Researcher: The target is the VapC45 PIN like domain-containing protein from Pseudomonadota: MTPKPSGDLVFFIDRSLGRKQVAQALRGAGATVEVHDDHFPQTTPDVDWLAEVGRRGWVVLSKDERIRRNRIERAALDAARVRAFFLTQQDITGQEMAELFNSALLGMTRRAVSEPAPFIFTVSRSGKFSRVK

The starting antibody Fv, numbered sequentially along each chain, is: VH: QVQLVQSGAEVKKPGASVKVSCKASGYTYTNPLMHWVRQAPGQGLEWMGYINSKEGIAKYNEKFKGKATMTSDTSASTAYMELSSLRSDDTAVYYCARLVITPKDFRLYWGQGTTVTVSS VL: DIVMTQSPSTLSASVGDRVTITCKASQSINDYLAWYQQKPGKAPKLLISDASSLQSGVPSRFSGSGSGTEFTLTISSLQPDDFATYFCQQENKTLLTFGQGTKLEIK

Predicted structure:
């Protein structure tokens, strides 16, 4: 029996978080990060990239409330057994998002390695995590 | 299991420099950061910064900017910290440390420490 | 920017005593706190992680409690081997933040 290597966690940032600042900050803090536009055309429906990201086991980071609130996208997230973290703060700059996600990185890592998929947590401006049902 | 083995003790004169090494071994890679922590005689632990061996970029505690330079050699699984323009108050034990993150293990592993003594 | 404050800075006690060391965080760190023991010339030794989880090989006289911003390390009956410096460390953020330490001395 060969145990899987720990630390192969991959965070996937969707288009709502931008392309550069969040990814750069998380990588600087030691995370492995993939960006939506490196893997999918910009017109890719959310249900399609959610299915693929779920198949790859990547952990989704987003601030797009419609993904978790819209019936179709939420069902796709659940069916793909996606692990996801959503910012609750909407009026936030790219730099502020980068700082928030960077400070939350260990908390997200702990949850991603210990909590069963699928899950949704929200992350507040203060860095508090709340599970979404 | 992660093991961190540091280079041996150093005695230096004021104005010199010193380069401390930290070789990592083990098959679990949960975080590419190697932290450096200083402990002056009789004092507490001070975080100095880290080197991100994957990105090749260091982050420093402001107190140690200009004093410390942190680098890594990924092919040798070794991190380095160089201290420049040594003064007597740079006398301390310098530790490397790495955070291991798994479903069952969230803890910091430490090197054995490297004593640097700066005296005339 | 989490600040970890320990009390007391020095504690004098006798073999057999019960001692308590406290650690306060400037903001909530949930239960993500570690306790270390350090003896002169040695690297810190992890005693407790996640505020209360005793590490393998650590005597059961050591215990940890607390969550949020206030945490305690308790040694129920001091042994000669327990005279050392103890410090807390927050495990909530990537940057390492240590309490200033508590030196436990023989009375």
């Amino acid at each position: 029996m060969t145990p899987k290597p720990s630390g192969d966690l991959v965070f996937f940032i969707d288009r709502s978080l931008g392309r550069k600042q969040v990814a750069q900050a998380l990588r600087g803090a030691g995370a492995t990060v993939e960006v939506h536009d490196d893997h999918f055309p910009q017109t890719t429906p959310d249900v399609d990239w959610l299915a693929e990201v779920g198949r790859r086991g990547w952990v989704v980071l987003s601030k797009d409330e419609r993904i978790r609130r819209n019936r179709i996208e939420r069902a796709a997230l659940d069916a793909a057994r996606v692990r996801a973290f959503f910012l609750t703060q909407q009026d936030i700059t790219g730099q502020e998002m980068a700082e928030l996600f960077n400070s939350a990185l260990l908390g997200m890592t702990r949850r991603a390695v210990s909590e069963p998929a699928p899950f949704i947590f929200t992350v507040s401006r203060s860095g508090k995590f709340s599970r979404v049902k | 299991q992660v093991q961190l083995v540091q280079s041996g003790a150093e005695v230096k004169k004021p104005g010199a420099s010193v380069k401390v090494s930290c070789k990592a071994s083990g098959y679990t890679y949960t975080n590419p950061l190697m932290h450096w922590v200083r402990q002056a005689p009789g004092q507490g632990l001070e975080w100095m910064g880290y080197i991100n061996s994957k990105e090749g970029i260091a982050k420093y505690n402001e107190k140690f900017k200009g004093k410390a330079t942190m680098t890594s050699d990924t092919s040798a699984s070794t991190a380095y910290m160089e201290l420049s323009s040594l003064r007597s108050d740079d006398t301390a034990v310098y530790y490397c440390a790495r955070l291991v993150i798994t479903p069952k293990d969230f803890r910091l592993y430490w090197g054995q420490g490297t004593t640097v003594t700066v005296s005339s | 920017d989490i600040v970890m404050t320990q009390s007391p800075s020095t504690l004098s006690a006798s073999v057999g005593d019960r001692v308590t060391i406290t650690c306060k965080a400037s903001q909530s760190i949930n239960d993500y706190l570690a306790w270390y023991q350090q003896k002169p010339g040695k690297a810190p030794k992890l005693l407790i992680s996640d505020a209360s989880s005793l590490q393998s090989g650590v005597p059961s006289r050591f215990s940890g409690s607390g969550s949020g911003t206030e945490f305690t390390l308790t040694i129920s009956s001091l042994q000669p081997d327990d005279f050392a410096t103890y410090f807390c460390q927050q495990e909530n953020k990537t940057l390492l933040t240590f309490g200033q330490g508590t030196k436990l001395e023989i009375k």

Modeller: All structures and outcomes here come from comparing computed predictions, and none is measured.

Researcher: VH Asn52 hydrogen-bonds to the backbone of target Arg27, a residue VH Glu55 only grazes. Does the antibody bind better with Asn52Met and Glu55Arg?

Modeller: No, it is predicted to be far worse, so the starting design remains the parent. The mutant cannot be placed reliably on the target. Methionine cannot replace the amide's hydrogen bond, and a new arginine might repel target Arg27, but either change could be responsible.

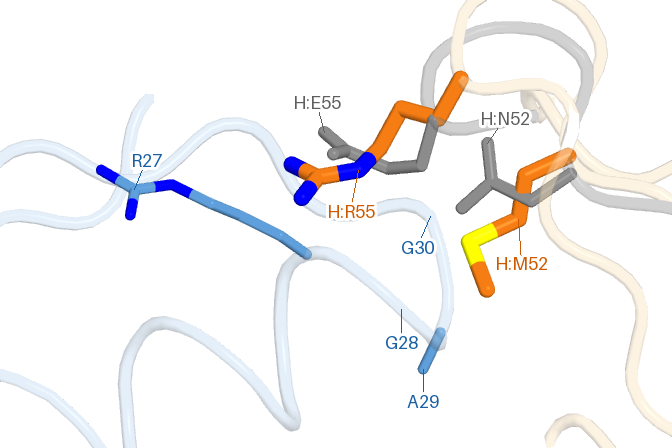
VH Asn52Met and Glu55Arg are overlaid on the parent's pose near target Arg27 to Gly30, with old side chains gray, new ones orange and target residues blue. These views use one predicted model apiece and draw its polar contacts as dashes; some don't hold up in repeat predictions, and the text doesn't count them.

Researcher: VH Thr30 has no lasting contact, and VH Glu55 only that glancing one. Would dropping Thr30Ile with Glu55Ala mean missing a better binder?

Modeller: No, predicted binding is about the same, and the parent stays. The isoleucine rests against target Gly7 and Leu9, while the alanine holds no contact. That gain may be offset elsewhere: VH Phe106 leaves target Thr109, and VL Glu91 loses its salt bridge to target Arg110.

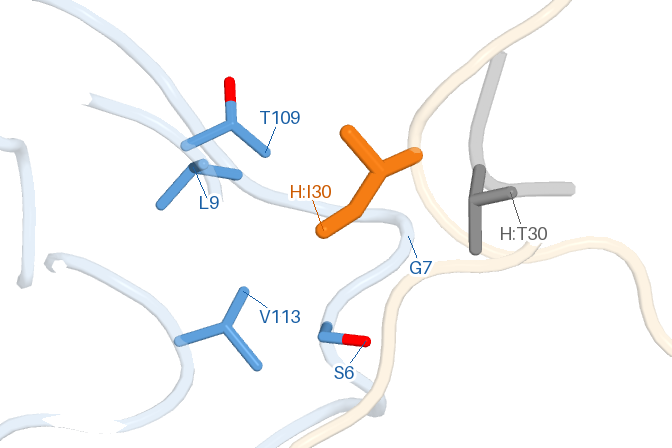
VH Thr30Ile is shown with target Ser6, Gly7 and Leu9.

Researcher: VL Asp50 forms a salt bridge with target Arg110, and VL Thr94 brushes target Ala29, Leu105 and Leu106. Is Asp50Asn with Thr94Asn neutral?

Modeller: No, it is predicted to be detrimental and is set aside. VL Asn50 still hydrogen-bonds to the arginine, and VL Asn94 bonds to the backbone of target Ala29. These may not make up for the lost charge pairing and several lost VH contacts.

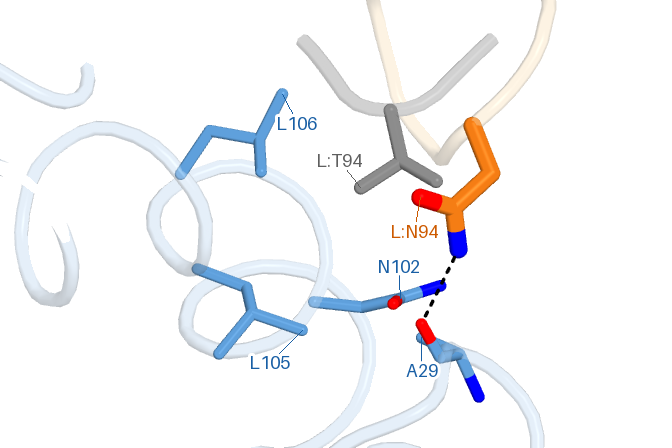
VL Thr94Asn is shown with target Ala29, Leu105 and Leu106.

Researcher: VH Lys54 hydrogen-bonds to target Thr32, and VH Phe106 lies against target Thr109 and Arg110. Might Lys54Arg with Phe106Leu bind more poorly?

Modeller: Yes, poorer binding is expected, so neither is kept. VH Arg54 bonds to the backbone of target Gly30 instead. VH Leu106 keeps both neighbours and adds a backbone hydrogen bond, while VL Tyr32 trades target Arg110 for Phe129. These contacts don't clearly explain the decline.

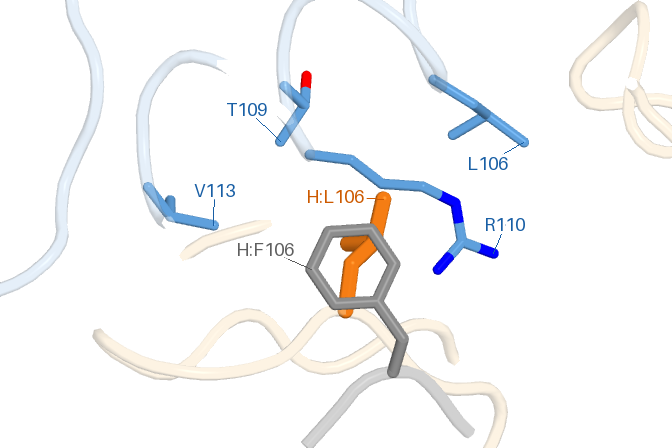
VH Phe106Leu is shown with target Leu106, Thr109, Arg110 and Val113.

Researcher: VH Thr28 has no stable contact, while VL Tyr32 rests on target Arg110. Explain what VH Thr28Gly with VL Tyr32Phe does to binding.

Modeller: It enhances predicted binding, and this mutant becomes the parent. The glycine makes no contact either, while the phenylalanine meets target Gly107 as well as Arg110. The ring may settle differently, or glycine may let its loop relax, but their effects can't be separated.

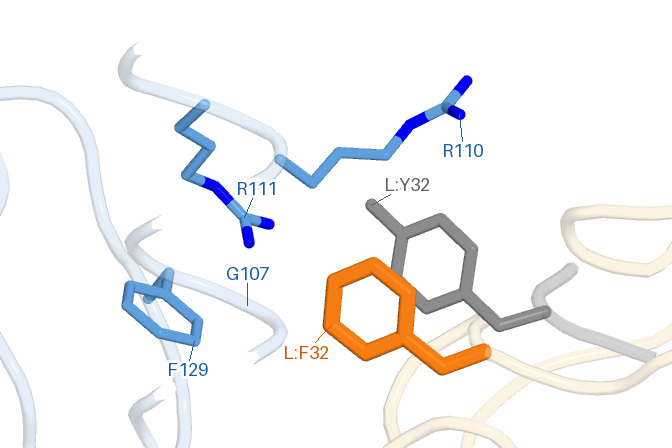
VL Tyr32Phe is shown with target Gly107, Arg110, Arg111 and Phe129.

Researcher: VL Asn92 skims target Ser103 and Leu106, and VL Thr94 now sits against that leucine. Does the antibody bind better with Asn92Asp and Thr94Ile?

Modeller: Yes, it is predicted to, and both carry forward. The isoleucine stays on target Leu106, plausibly a better hydrophobic match. The aspartate only grazes target Leu106, Gly107 and Arg110, though its charge may suit this arginine-bearing helix. The gain comes despite VL Phe32 leaving target Gly107.

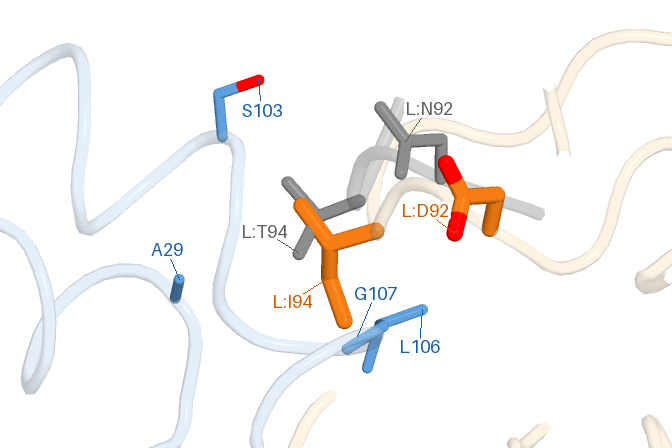
VL Thr94Ile and Asn92Asp are shown with target Ala29, Ser103, Leu106 and Gly107.

Researcher: VL Asn30 just reaches target Arg111, and VL Leu95 has no settled contact. I'm tempted to drop Asn30Asp with Leu95Gln. Would I miss a better binder?

Modeller: Yes, keep it; modelled binding improves, making it the new parent. The aspartate forms a salt bridge with target Arg111, and the glutamine hydrogen-bonds to target Ser103. Either polar pairing could help. VH contacts also rearrange, with VH Tyr50 switching its hydrogen bond from target Gly28 to Asn102.

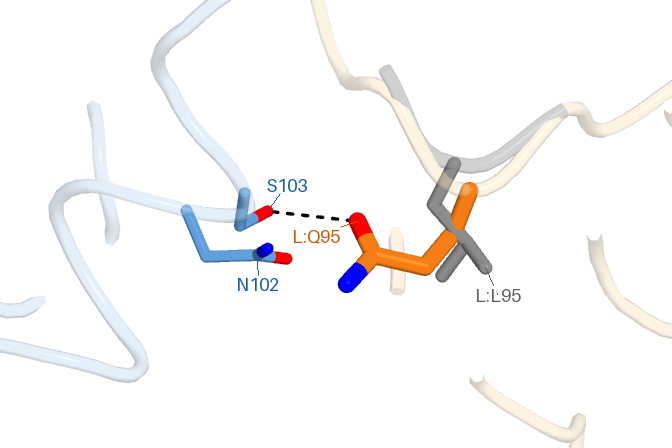
VL Leu95Gln is shown near target Asn102 and Ser103, with the earlier antibody overlaid on the mutant's pose.

Researcher: VH Gly28 is free of the target, while VL Lys93 touches target Ser103 and bonds to the backbone of target Gly127. Is VH Gly28Thr with VL Lys93Tyr neutral?

Modeller: No, it is computed to be detrimental, so the parent stands. The tyrosine packs much as the lysine does, but bonds to the backbone of target Ser126. The cost could lie there or in restoring threonine to the VH loop; the contacts don't settle it.

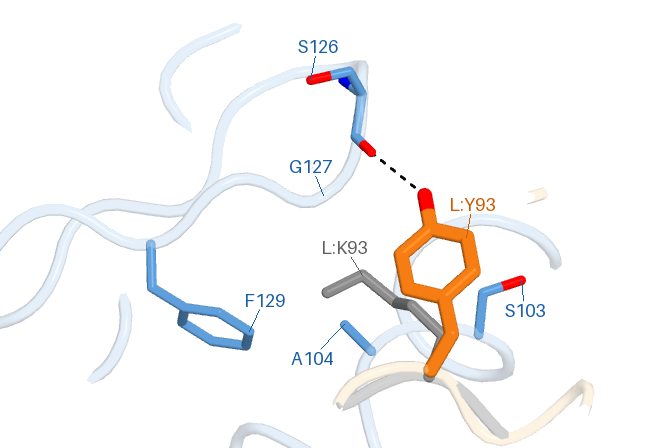
VL Lys93Tyr is shown with target Ser103, Ser126 and Gly127.

Researcher: VH Leu33 rests on target Ala29, and VL Asp50 pairs with target Arg110. Might VH Leu33Trp with VL Asp50Glu bind more poorly?

Modeller: Yes, far poorer binding is expected, and both are discarded. The glutamate keeps the salt bridge, and the tryptophan bonds to the backbone of target Ala29 and reaches target Leu105 and Leu106. However, VH Tyr50 loses target Ala29, and VH Lys59 loses target Asn102. The added bulk may displace useful neighbours.

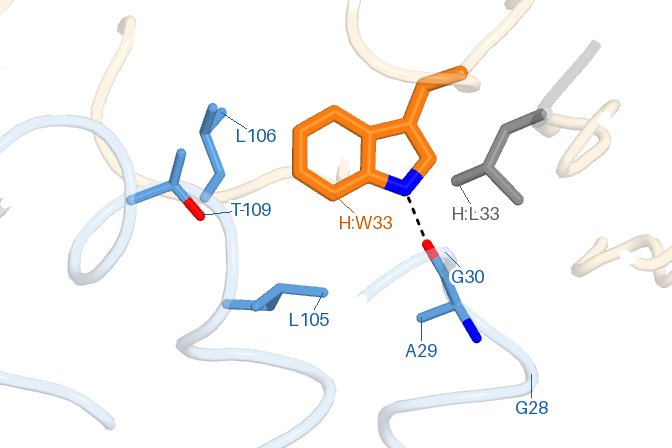
VH Leu33Trp is shown with target Ala29, Leu105 and Leu106.

Researcher: VL Asp30 pairs with target Arg111, and VL Phe32 lies against target Arg110 and Arg111. Explain what Asp30Ser with Phe32Tyr does.

Modeller: It leaves predicted binding essentially unchanged, so the parent stays. The serine hydrogen-bonds to target Arg111, while the tyrosine keeps both arginine contacts and bonds to target Ser114. The new hydrogen bonds may compensate for the missing salt bridge.

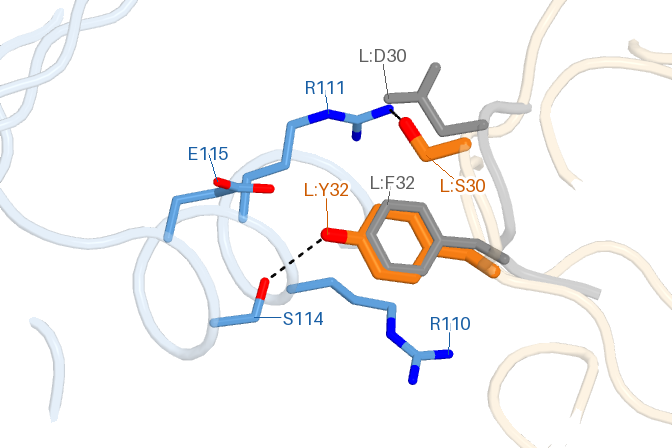
VL Phe32Tyr and Asp30Ser are shown with target Arg110, Arg111 and Ser114.

Researcher: VL Ser28 grazes target Lys128. VL Asp92 now has a salt bridge to target Arg111, a backbone hydrogen bond with target Gly107 and contact with target Phe129. Is binding better with Ser28Arg and Asp92Phe?

Modeller: No, it is predicted to be worse, and neither is kept. The new arginine finds no steady partner, the phenylalanine only skims target Ser103 and Leu106, and the antibody shifts position. Removing an acid while adding a base probably suits this positive patch poorly.

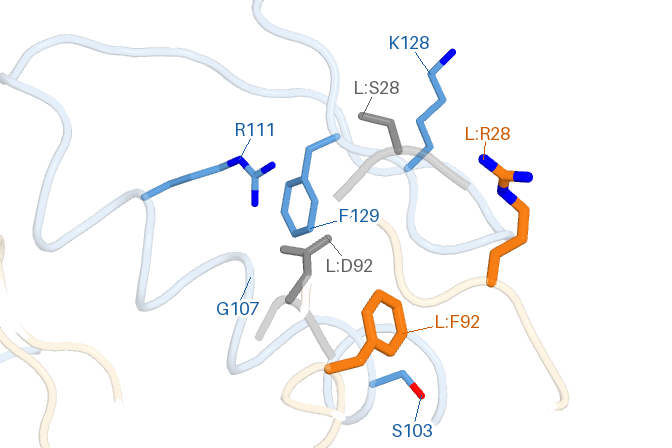
VL Asp92Phe and Ser28Arg are shown with target Gly107, Arg111, Lys128 and Phe129.

Researcher: VH Ile57 brushes target Gly28, and VH Leu99 sits against target Leu106. Would dropping Ile57Val with Leu99Tyr mean missing a better binder?

Modeller: Yes, it is predicted to bind better and becomes the parent. The valine has no lasting contact, the tyrosine stays on target Leu106, and VL Glu91 gains packing against target Arg110. The broader ring may fill the space better, though neither change is seen alone.

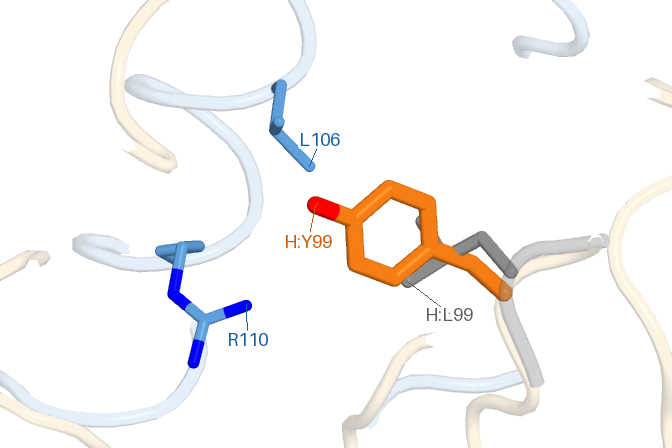
VH Leu99Tyr is shown with target Leu106 and Arg110.

Researcher: VH Ile101 leans on target Thr109, while VH Thr102 has no consistent partner. Is Ile101Leu with Thr102Ser neutral?

Modeller: Yes, roughly neutral in the predictions, so the parent is retained. The leucine leaves target Thr109 and merely brushes target Leu106, and the serine stays free. That suggests this particular packing contact contributes little.

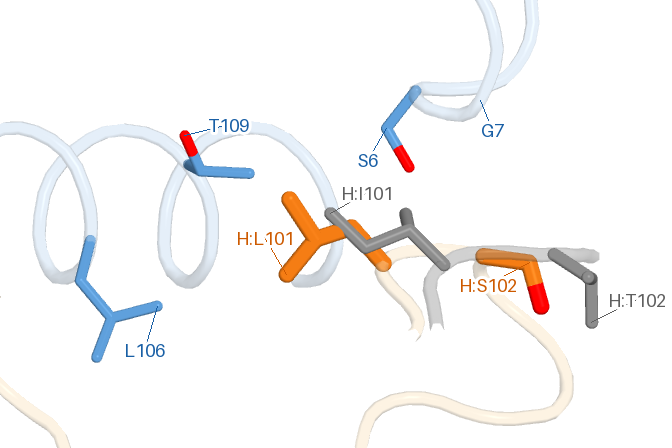
VH Ile101Leu and Thr102Ser are shown with target Ser6, Gly7, Leu106 and Thr109.

Researcher: VH Tyr29 touches target Gly7, and VL Asp92 still engages target Gly107, Arg111 and Phe129. Might VH Tyr29Phe with VL Asp92Glu bind more poorly?

Modeller: Yes, poorer binding is expected, and the parent stays. The glutamate keeps all three interactions, but VL Lys93 moves from target Gly127 to Ser126, and VH Phe29 holds no contact. The longer acid may nudge its loop, or the missing hydroxyl may matter.

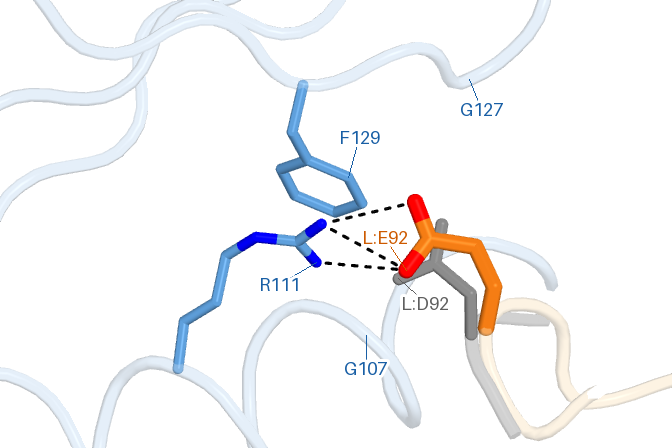
VL Asp92Glu is shown with target Gly107, Arg111, Gly127 and Phe129.

Researcher: Which design is best overall?

Modeller: The one carrying VH Thr28Gly, Ile57Val and Leu99Tyr with VL Asn30Asp, Tyr32Phe, Asn92Asp, Thr94Ile and Leu95Gln. Its interface is confidently modelled, and it is predicted to bind far better than the start: VH: QVQLVQSGAEVKKPGASVKVSCKASGYGYTNPLMHWVRQAPGQGLEWMGYINSKEGVAKYNEKFKGKATMTSDTSASTAYMELSSLRSDDTAVYYCARYVITPKDFRLYWGQGTTVTVSS VL: DIVMTQSPSTLSASVGDRVTITCKASQSIDDFLAWYQQKPGKAPKLLISDASSLQSGVPSRFSGSGSGTEFTLTISSLQPDDFATYFCQQEDKIQLTFGQGTKLEIK

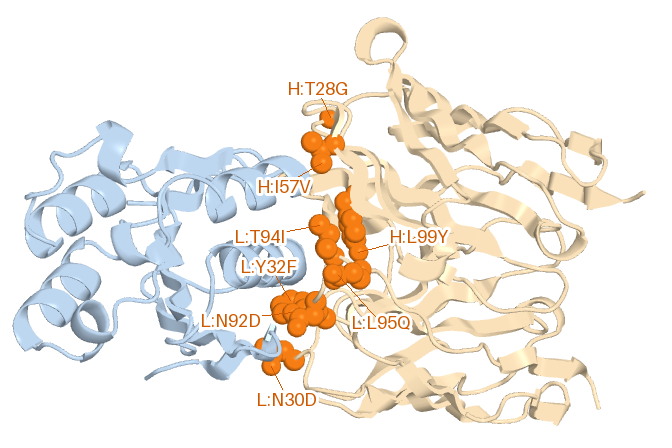
The whole final complex has the target in pale blue, the antibody in pale orange and the changed side chains as orange spheres.

Researcher: What does this target want from a binder?

Modeller: The predictions favor acids around its two adjacent helical arginines: VL Asp50 and Glu91 for target Arg110, and VL Asp30 and Asp92 for target Arg111. An aromatic ring at VL 32 covers both, and serine at VL 30 is tolerated when that ring is tyrosine.

They also favor hydrophobic packing, with VH Tyr99 on target Leu106, VH Phe106 along the same helix, and VH Leu33 and VL Ile94 on target Ala29. Polar side chains complete the interface: VH Asn52 bonds to the backbone of target Arg27 and Gly28, VH Tyr50 and Lys59 to target Asn102, and VL Gln95 to target Ser103.

Because the changes come in pairs, the warnings are tentative. The predictions most disfavor VH Asn52Met with Glu55Arg, and VH Leu33Trp with VL Asp50Glu. Every mutant replacing VL Asp50 or Asp92 fares worse, even with glutamate, so side-chain length may matter as well as charge.